Minibinder variants against a putative Xre family DNA-binding protein from Actinomycetes

Target sequence: MVSSDGRTNPMSRNVLRGFDKDAFAAARKAARMSRGDVARLADTTAATIRNWEIGAVSPQIDFLARATKALNIQVGDVVVTDPEQRFLSDYRCLVGLTQPQLGKVCGLTTTTITRIERGEIALTDKIQTALAEALGISGEQVNRAYLKAKRRPPGTPA

Starting binder: QSFLDRLEDEMRRLFEEHKNDPDPEIASKIGRIHAEYFPEFMAARKAGDPKKARRVALKYAKLLDKAIN

Modelled complex:
């Protein structure tokens, strides 16, 4: 279950990698918005925005996407990952989508998206093409990110 | 407008706003932060090193915030 304040519920395990708390705070201040202003537009609380900015929690991607829209920035301005180390889930987060949202765009179930992101089922040509279009990247980038997750060390979340 | 363009605009705005701060200690701190970090930011942009430019701009913002608050 995902709480309304954007905290990750252990049962969901949707952890955002690469959140840059200092860039987020700088962007908010440059936009001349209070934490309360951002919270209202992102449909969350000022306490949640504060917890992101102090590094207490990583944002859930749907709330972060709304916050970056309110700040008129892109998710990639405040989420930094190494392109050579990206999983498919990292590319999905960069376009601001949850797994169910990506599934809806691709015509795939949330379970299928989750399993693809973990490398647990085959990346068919049809799925590769759908993901490339939805994520705004090449089919080669999709395949590399899929294989990176599939070949990750044991115990590494994807 | 790129994110670095927005950070540059904010650095310039903050300097202009605070260089004549009525508290002379704050004005002095702002002047030193700007003199030390703004040239480094611009040099990194000219050198085509956006990761360094981003790092310097974010440090500038944190130091300015601390000096004002």
């Amino acid at each position: 279950m995902v709480s309304s304040d954007g905290r990750t519920n252990p049962m969901s395990r949707n952890v955002l990698r690469g959140f840059d708390k200092d860039a987020f705070a700088a962007a908010r201040k440059a936009a001349r918005m209070s934490r309360g202003d951002v919270a209202r537009l992102a449909d969350t609380t000022a306490a949640t925005i504060r917890n992101w900015e102090i590094g207490a929690v990583s944002p859930q991607i749907d709330f972060l996407a709304r916050a970056t829209k309110a700040l008129n920035i892109q998710v990639g301005d405040v989420v930094v990952t190494d392109p050579e180390q990206r999983f498919l889930s990292d590319y999905r987060c960069l376009v601001g989508l949850t797994q169910p949202q990506l599934g809806k765009v691709c015509g795939l179930t949330t379970t299928t998206i989750t399993r693809i992101e973990r490398g647990e089922i085959a990346l068919t040509d049809k799925i590769q093409t759908a993901l490339a279009e939805a994520l705004g990247i090449s089919g080669e980038q999709v395949n590399r990110a899929y294989l990176k997750a599939k070949r990750r060390p044991p115990g590494t979340p994807a | 407008q790129s994110f670095l363009d927005r950070l540059e605009d904010e650095m310039r705005r903050l300097f202009e706003e605070h260089k004549n701060d009525p508290d002379p200690e704050i004005a002095s701190k702002i002047g030193r932060i700007h003199a030390e970090y703004f040239p480094e930011f611009m040099a990194a942009r000219k050198a085509g090193d956006p990761k360094k430019a981003r790092r310097v701009a974010l440090k500038y913002a944190k130091l300015l915030d601390k000096a004002i608050n």

All structures and effects on binding here are computed rather than measured, with each outcome reflecting how a structure prediction model rates the interface.

Mutant 1 is F3E. In the starting design, the first parent, Phe3 of binder helix 1 rests against the target's Ala23, Ala27 and Asp77. What does a glutamate do there?

Result: Predicted affinity decreases, and the model cannot place the binder with confidence. The edit probably costs a nonpolar contact with the alanines while bringing a negative charge toward Asp77.

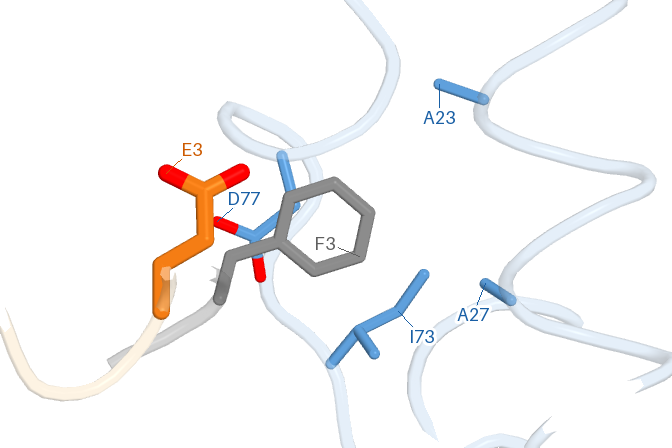
F3E laid onto the parent's pose, with the old side chain in gray, the new one in orange, and target Ala23, Ala27, Ile73 and Asp77 in blue. Throughout, dashed lines are the polar contacts of just the one model drawn; only those that persist from model to model count as bonds in the text.

Mutant 2, F3I/L58Y, replaces the same phenylalanine along with Leu58 of binder helix 3, which touches target Ala23. How does the pair fare?

Result: It scores below the parent, with no reliable bound arrangement. Isoleucine may cover less surface than the ring, or tyrosine may crowd Ala23, but the two effects cannot be separated.

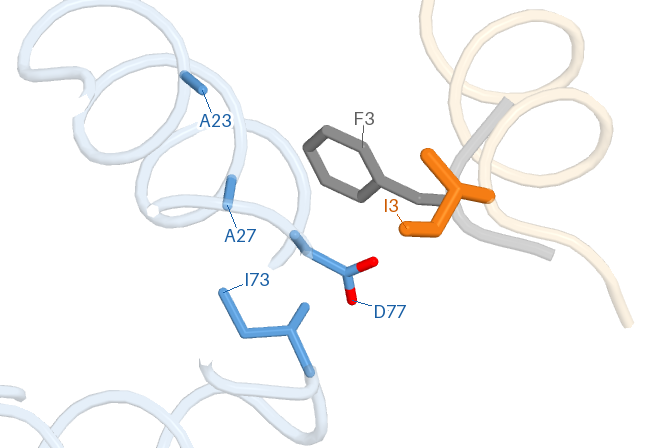
F3I overlaid on the parent's pose, beside target Ala23, Ala27, Ile73 and Asp77.

Mutant 3 is R6E. Binder Arg6, in helix 1, hydrogen bonds to the target backbone at Leu71 and Asn72. What follows from reversing its charge?

Result: The edit is expected to hurt, and the binder's placement is uncertain. A charged glutamate cannot donate hydrogen bonds to backbone carbonyls, and it may offer this site nothing in exchange.

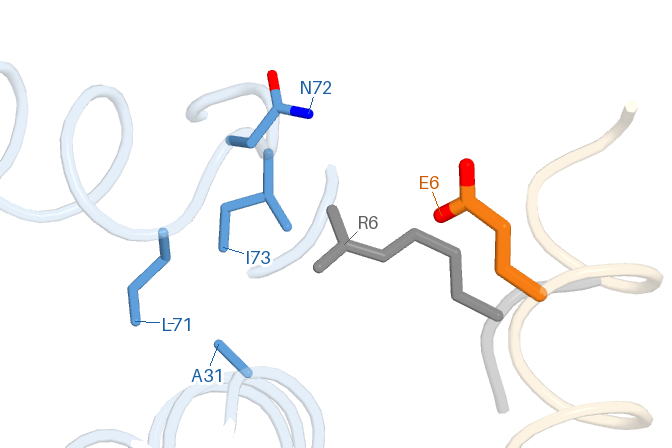
R6E set onto the parent's pose, near target Ala31, Leu71, Asn72 and Ile73.

Mutant 4 is R6N. What happens when a neutral amide replaces the arginine that reaches the backbone of target Leu71 and Asn72?

Result: This is predicted to diminish binding, and no dependable pose emerges. Asparagine can donate hydrogen bonds, but it is probably too short to reproduce those of arginine.

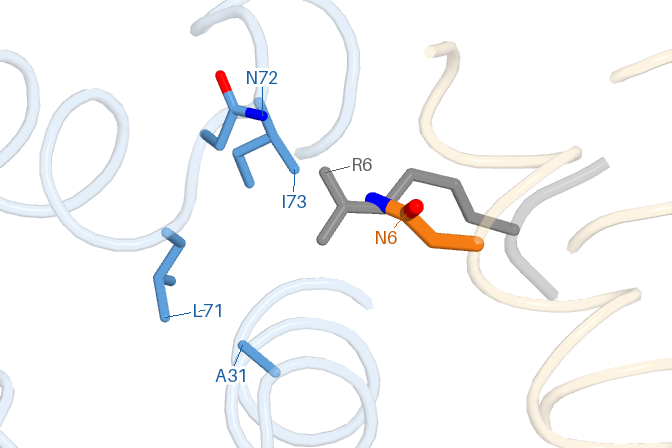
R6N with target Ala31, Leu71, Asn72 and Ile73.

Mutant 5 is R6I. How does a branched hydrocarbon compare with Arg6 and its hydrogen bonds to the target backbone?

Result: Predicted affinity increases greatly, and this mutant becomes the parent. Ile6 only grazes target Ala30, Asn72 and Ile73, so direct contact hardly explains so large a gain. A nonpolar residue may be easier to tuck beside Ala30 and Ile73 than arginine, glutamate or asparagine, all of which pay a price for shedding water.

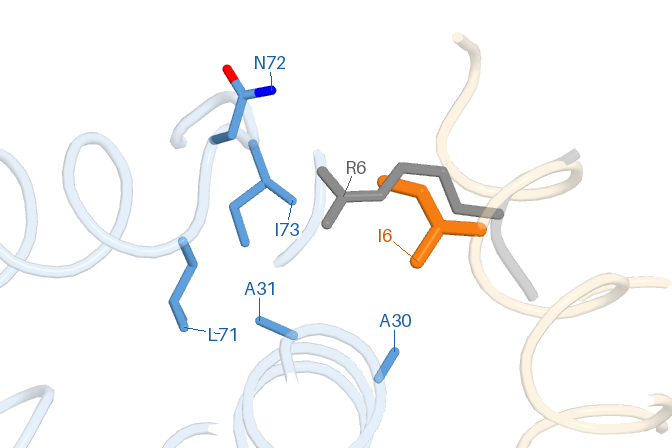
R6I among target Ala30, Ala31, Leu71, Asn72 and Ile73.

Mutant 6 is R54K. Arg54, in binder helix 3, forms a salt bridge with target Asp20 and a hydrogen bond to the backbone of target Asp77. What is the effect of another positive residue?

Result: The mutant scores far below the parent and lacks a trustworthy pose. Charge alone seems insufficient. Arginine's broad guanidinium group can engage separate partners at once, which is harder for the shorter lysine.

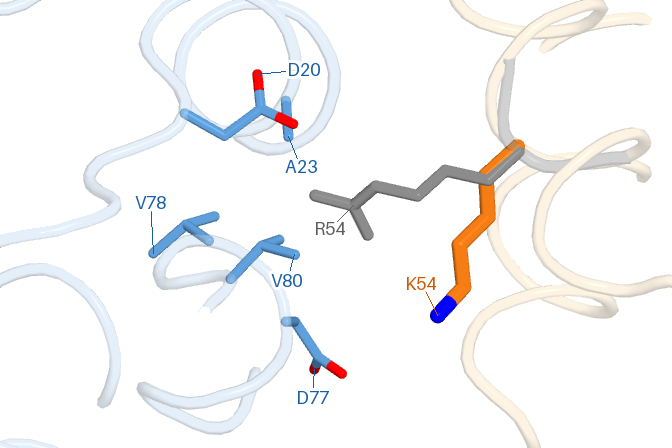
R54K superimposed on the parent's pose, with target Asp20, Ala23, Asp77, Val78 and Val80.

Mutant 7, R54K/L58K, puts lysine in place of both the arginine that pairs with target Asp20 and the leucine that touches target Ala23. What does the combination do?

Result: Predicted affinity decreases sharply, and the docking is unresolved. R54K is already very costly alone, so the effect of L58K is unclear, except that its added charge provides no rescue.

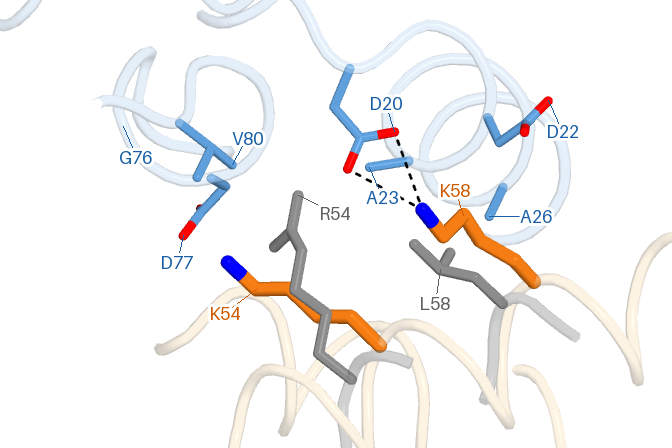
R54K/L58K with target residues including Asp20, Asp22, Ala23 and Asp77.

Mutant 8 is R13V. Arg13, in binder helix 1, hydrogen bonds to the backbone of target Ala30 and lies against target Arg32, putting two positive charges close together. How does a small, neutral side chain perform?

Result: It is expected to hurt badly, and the model settles on no clear pose. Any relief from repulsion appears to be outweighed by the loss of arginine's hydrogen bond and packing. Valine is also a poorer helix former.

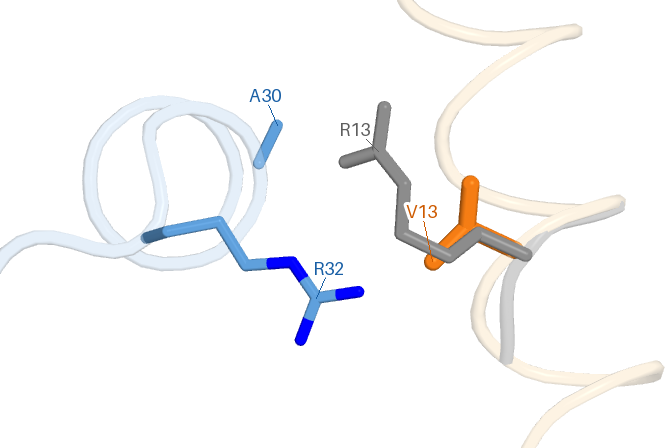
R13V laid onto the parent's pose, next to target Ala30 and Arg32.

Mutant 9 is R54I/L58Y. In the parent, Arg54 links to target Asp20 and Asp77, while Leu58 meets target Ala23. What comes of an aliphatic and an aromatic residue at these positions?

Result: The pair scores far below the parent, leaving the binding geometry in doubt. Isoleucine can make neither of the polar links of Arg54, a plausible cause, although Tyr58 may contribute.

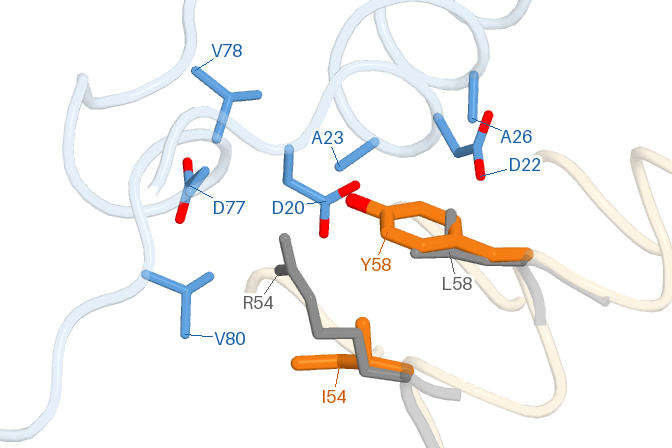
R54I/L58Y overlaid on the parent's pose, with target residues including Asp20, Asp22, Ala23 and Asp77.

Mutant 10 is R54M. How does a long, flexible, uncharged side chain compare with the arginine that contacts target Asp20 and Asp77?

Result: Methionine is predicted to diminish binding severely, and the binder cannot be placed reliably. Together with R54K, this suggests that the site needs the guanidinium group itself, since neither a long chain nor a positive charge is enough.

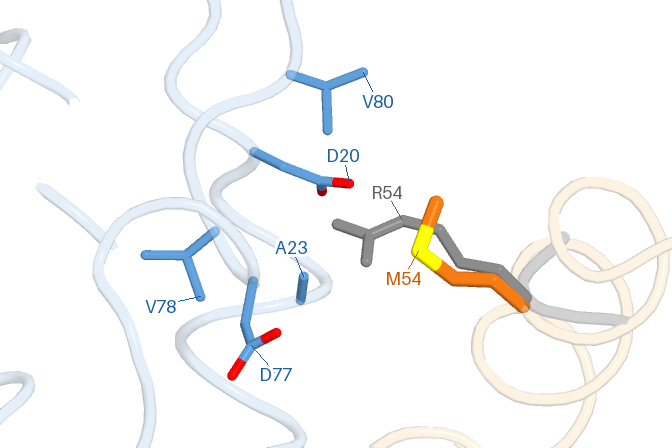
R54M on the parent's pose, near target Asp20, Ala23, Asp77, Val78 and Val80.

Mutant 11 is F3S/I6L. In this parent, Phe3 lies against target Ala23, Ala27, Ile73 and Asp77, and Ile6 brushes target Ala30, Asn72 and Ile73. What happens when both change?

Result: Predicted affinity decreases steeply, with no credible pose to inspect. Trading a large ring for a small polar serine is the more drastic change chemically, but neither edit is tested alone.

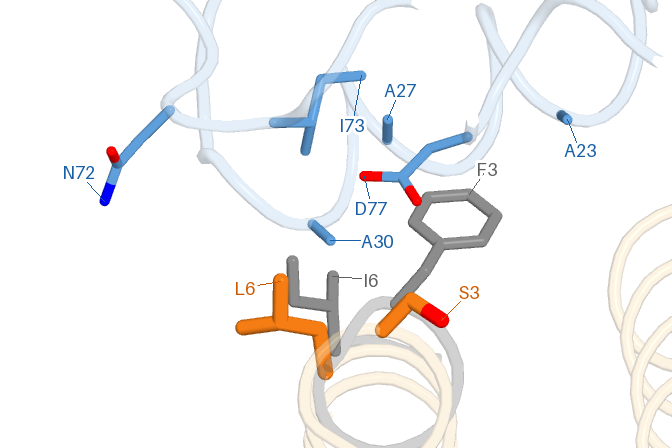
F3S/I6L set onto the parent's pose, with target Ala23, Ala27, Ala30, Asn72, Ile73 and Asp77.

Mutant 12 is L58V. Binder Leu58 leans on target Ala23. What does a shorter nonpolar side chain do here?

Result: It scores below the parent. Val58 still reaches Ala23 and also touches target Asp22, so lost partners do not explain the drop. Valine may fit less snugly, or its branching close to the backbone may suit helix 3 less well.

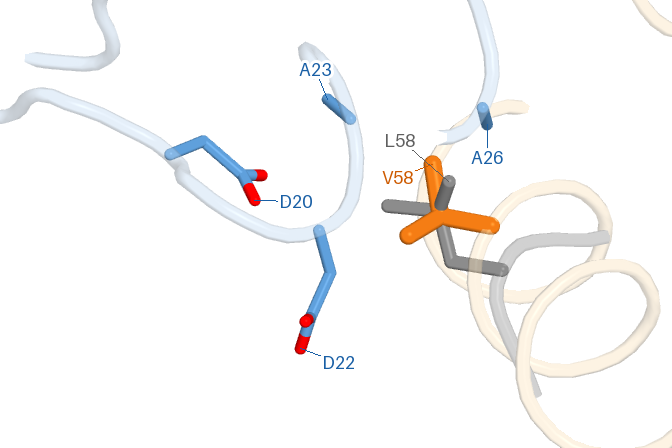
L58V beside target Asp20, Asp22, Ala23 and Ala26.

Mutant 13, R13K, keeps the charge of the binder residue that bonds to the backbone of target Ala30 and rests on target Arg32. How does lysine compare?

Result: The edit is expected to hurt greatly, and the modelled placement is unreliable. With both valine and lysine faring poorly, the useful feature is probably arginine's flat guanidinium, which donates hydrogen bonds and can stack against another arginine despite their like charges.

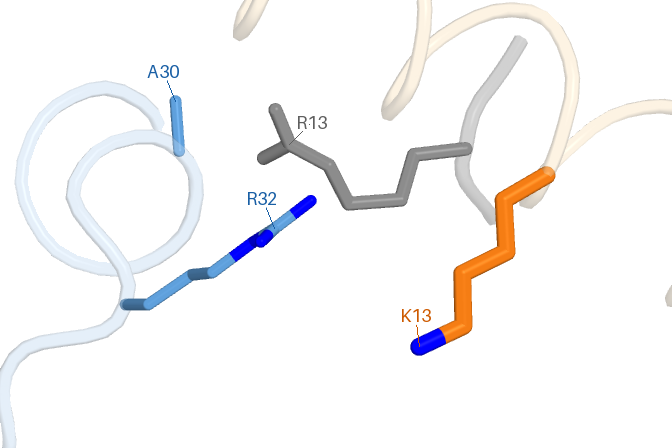
R13K with target Ala30 and Arg32.

Mutant 14 is F3N. What is the effect of a small amide where the binder's ring covers target Ala23, Ala27, Ile73 and Asp77?

Result: Predicted affinity decreases by a wide margin, and no convincing complex is found. As with glutamate, a polar side chain seems a poor match for this largely nonpolar patch.

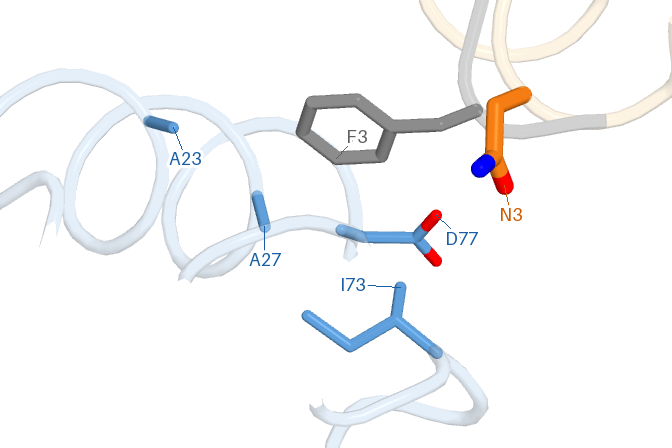
F3N superimposed on the parent's pose, with target Ala23, Ala27, Ile73 and Asp77.

Mutant 15 is E10Y. Glu10, in binder helix 1, sits against target Ala30. What happens when an aromatic ring replaces the acid?

Result: The edit is predicted to boost binding and joins R6I in the new parent. Tyr10 keeps the contact with Ala30 and extends across target Ala26 and Lys29. Alanine methyl groups and the hydrocarbon stem of lysine likely suit a broad ring better than a carboxylate.

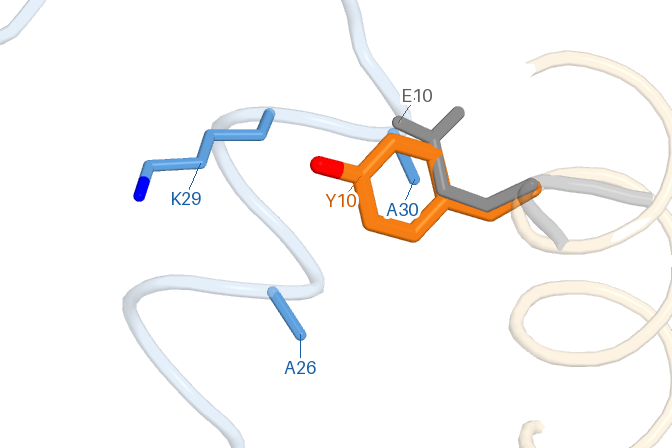
E10Y with target Ala26, Lys29 and Ala30.

Mutant 16 is D65K. Asp65, in binder helix 3, forms a salt bridge with target Lys29. How does the design respond to the opposite charge?

Result: It scores far below the parent. Lys65 now lies near the like charge of Lys29, and a separate salt bridge between binder Glu17 and target Arg32 disappears. Turning attraction into repulsion probably unsettles the interface beyond the edited site.

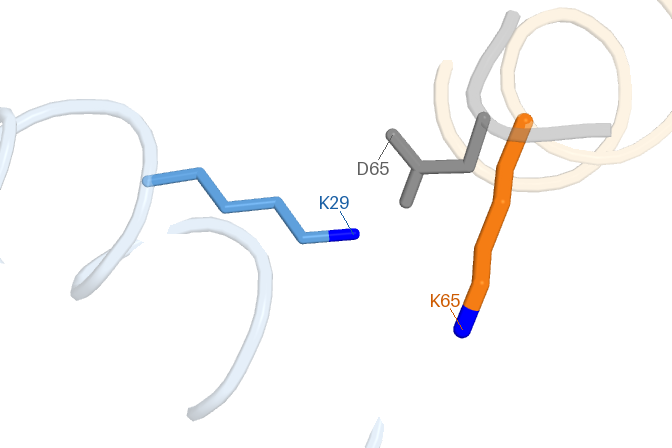
D65K next to target Lys29.

Mutant 17 is F3L. How does leucine, nonpolar but without a ring, compare with Phe3 on target Ala23, Ala27, Ile73 and Asp77?

Result: Predicted affinity decreases. Leu3 retains only the contact with Asp77. Farther along the helix, binder Arg13 loses the hydrogen bond to the backbone of target Lys29 and the packing against target Ala30 that it has in this parent. Leucine appears too small to span the patch, and helix 1 may shift in response.

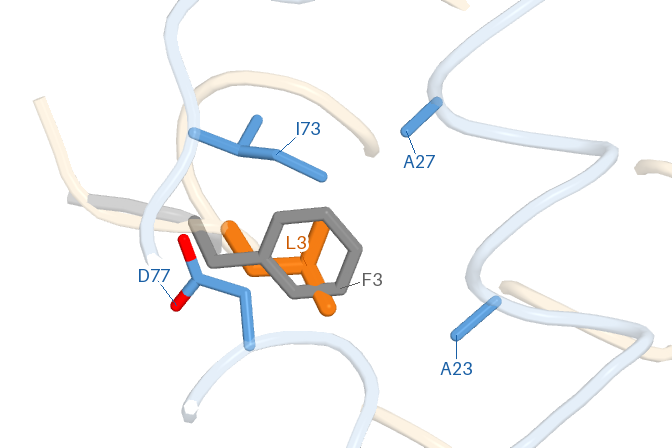
F3L with target Ala23, Ala27, Ile73 and Asp77.

Mutant 18 is I30V/L64M. Neither Ile30 in binder helix 2 nor Leu64 in binder helix 3 touches the target consistently. What do these two conservative edits do?

Result: Together they are expected to help, and both are kept. Val30 and Met64 also make no lasting contact with the target, so the contacts do not explain the gain. The binder's helices may settle together differently, and neither edit can be credited alone.

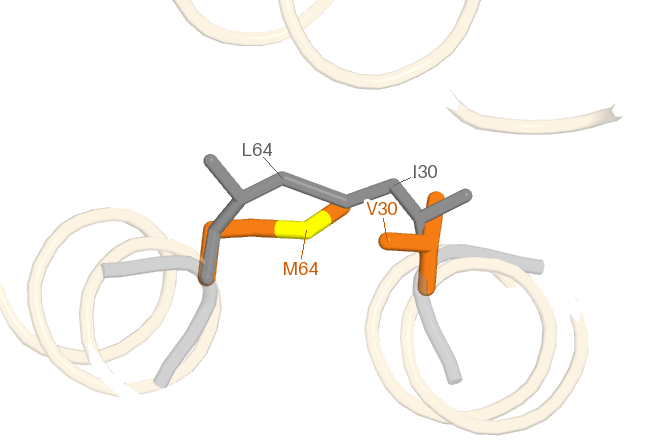
I30V/L64M, with no target residue near enough to be drawn.

The best design overall is mutant 18, which carries R6I/E10Y/I30V/L64M, scores far above the starting binder and has a confidently predicted interface.

Final binder: QSFLDILEDYMRRLFEEHKNDPDPEIASKVGRIHAEYFPEFMAARKAGDPKKARRVALKYAKLMDKAIN

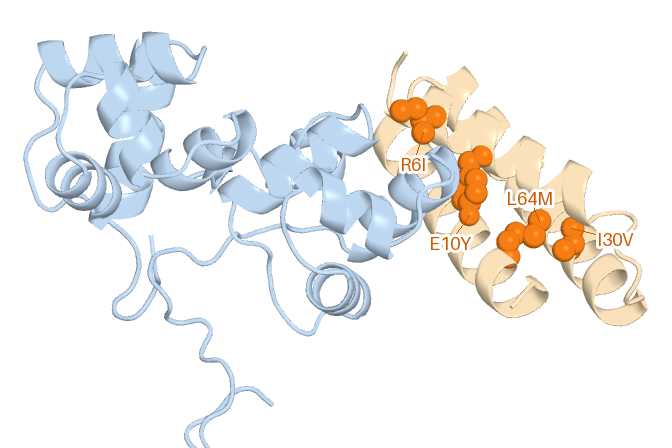
The whole final complex, with the target in pale blue, the binder in pale orange and the side chains that differ from the start as orange spheres.

The predictions favor a binder that covers the target's helical alanines with large nonpolar side chains. Phe3 spans target Ala23 and Ala27 along with Ile73 and Asp77, Tyr10 lies over target Lys29 and Ala30, and Leu58 meets target Ala23. At binder position 6, isoleucine is preferred to the charged and polar residues tried, despite making little contact. Val30 and Met64 are favored as a pair, away from direct contact.

Around this nonpolar center, the predictions favor specific polar partners. Binder Arg54 engages target Asp20 and the Asp77 backbone, binder Arg13 bonds to the target backbone at Lys29 and Ala30 while resting on Arg32, and binder Asp65 pairs with target Lys29. Modelled salt bridges also join binder Glu17 to target Arg32 and binder Lys62 to target Asp22, though neither binder position is edited. The changes to avoid, according to these predictions, are smaller or polar residues at position 3, glutamate or asparagine at 6, valine at 58, a positive charge at 65, and replacing Arg13 or Arg54, even with lysine.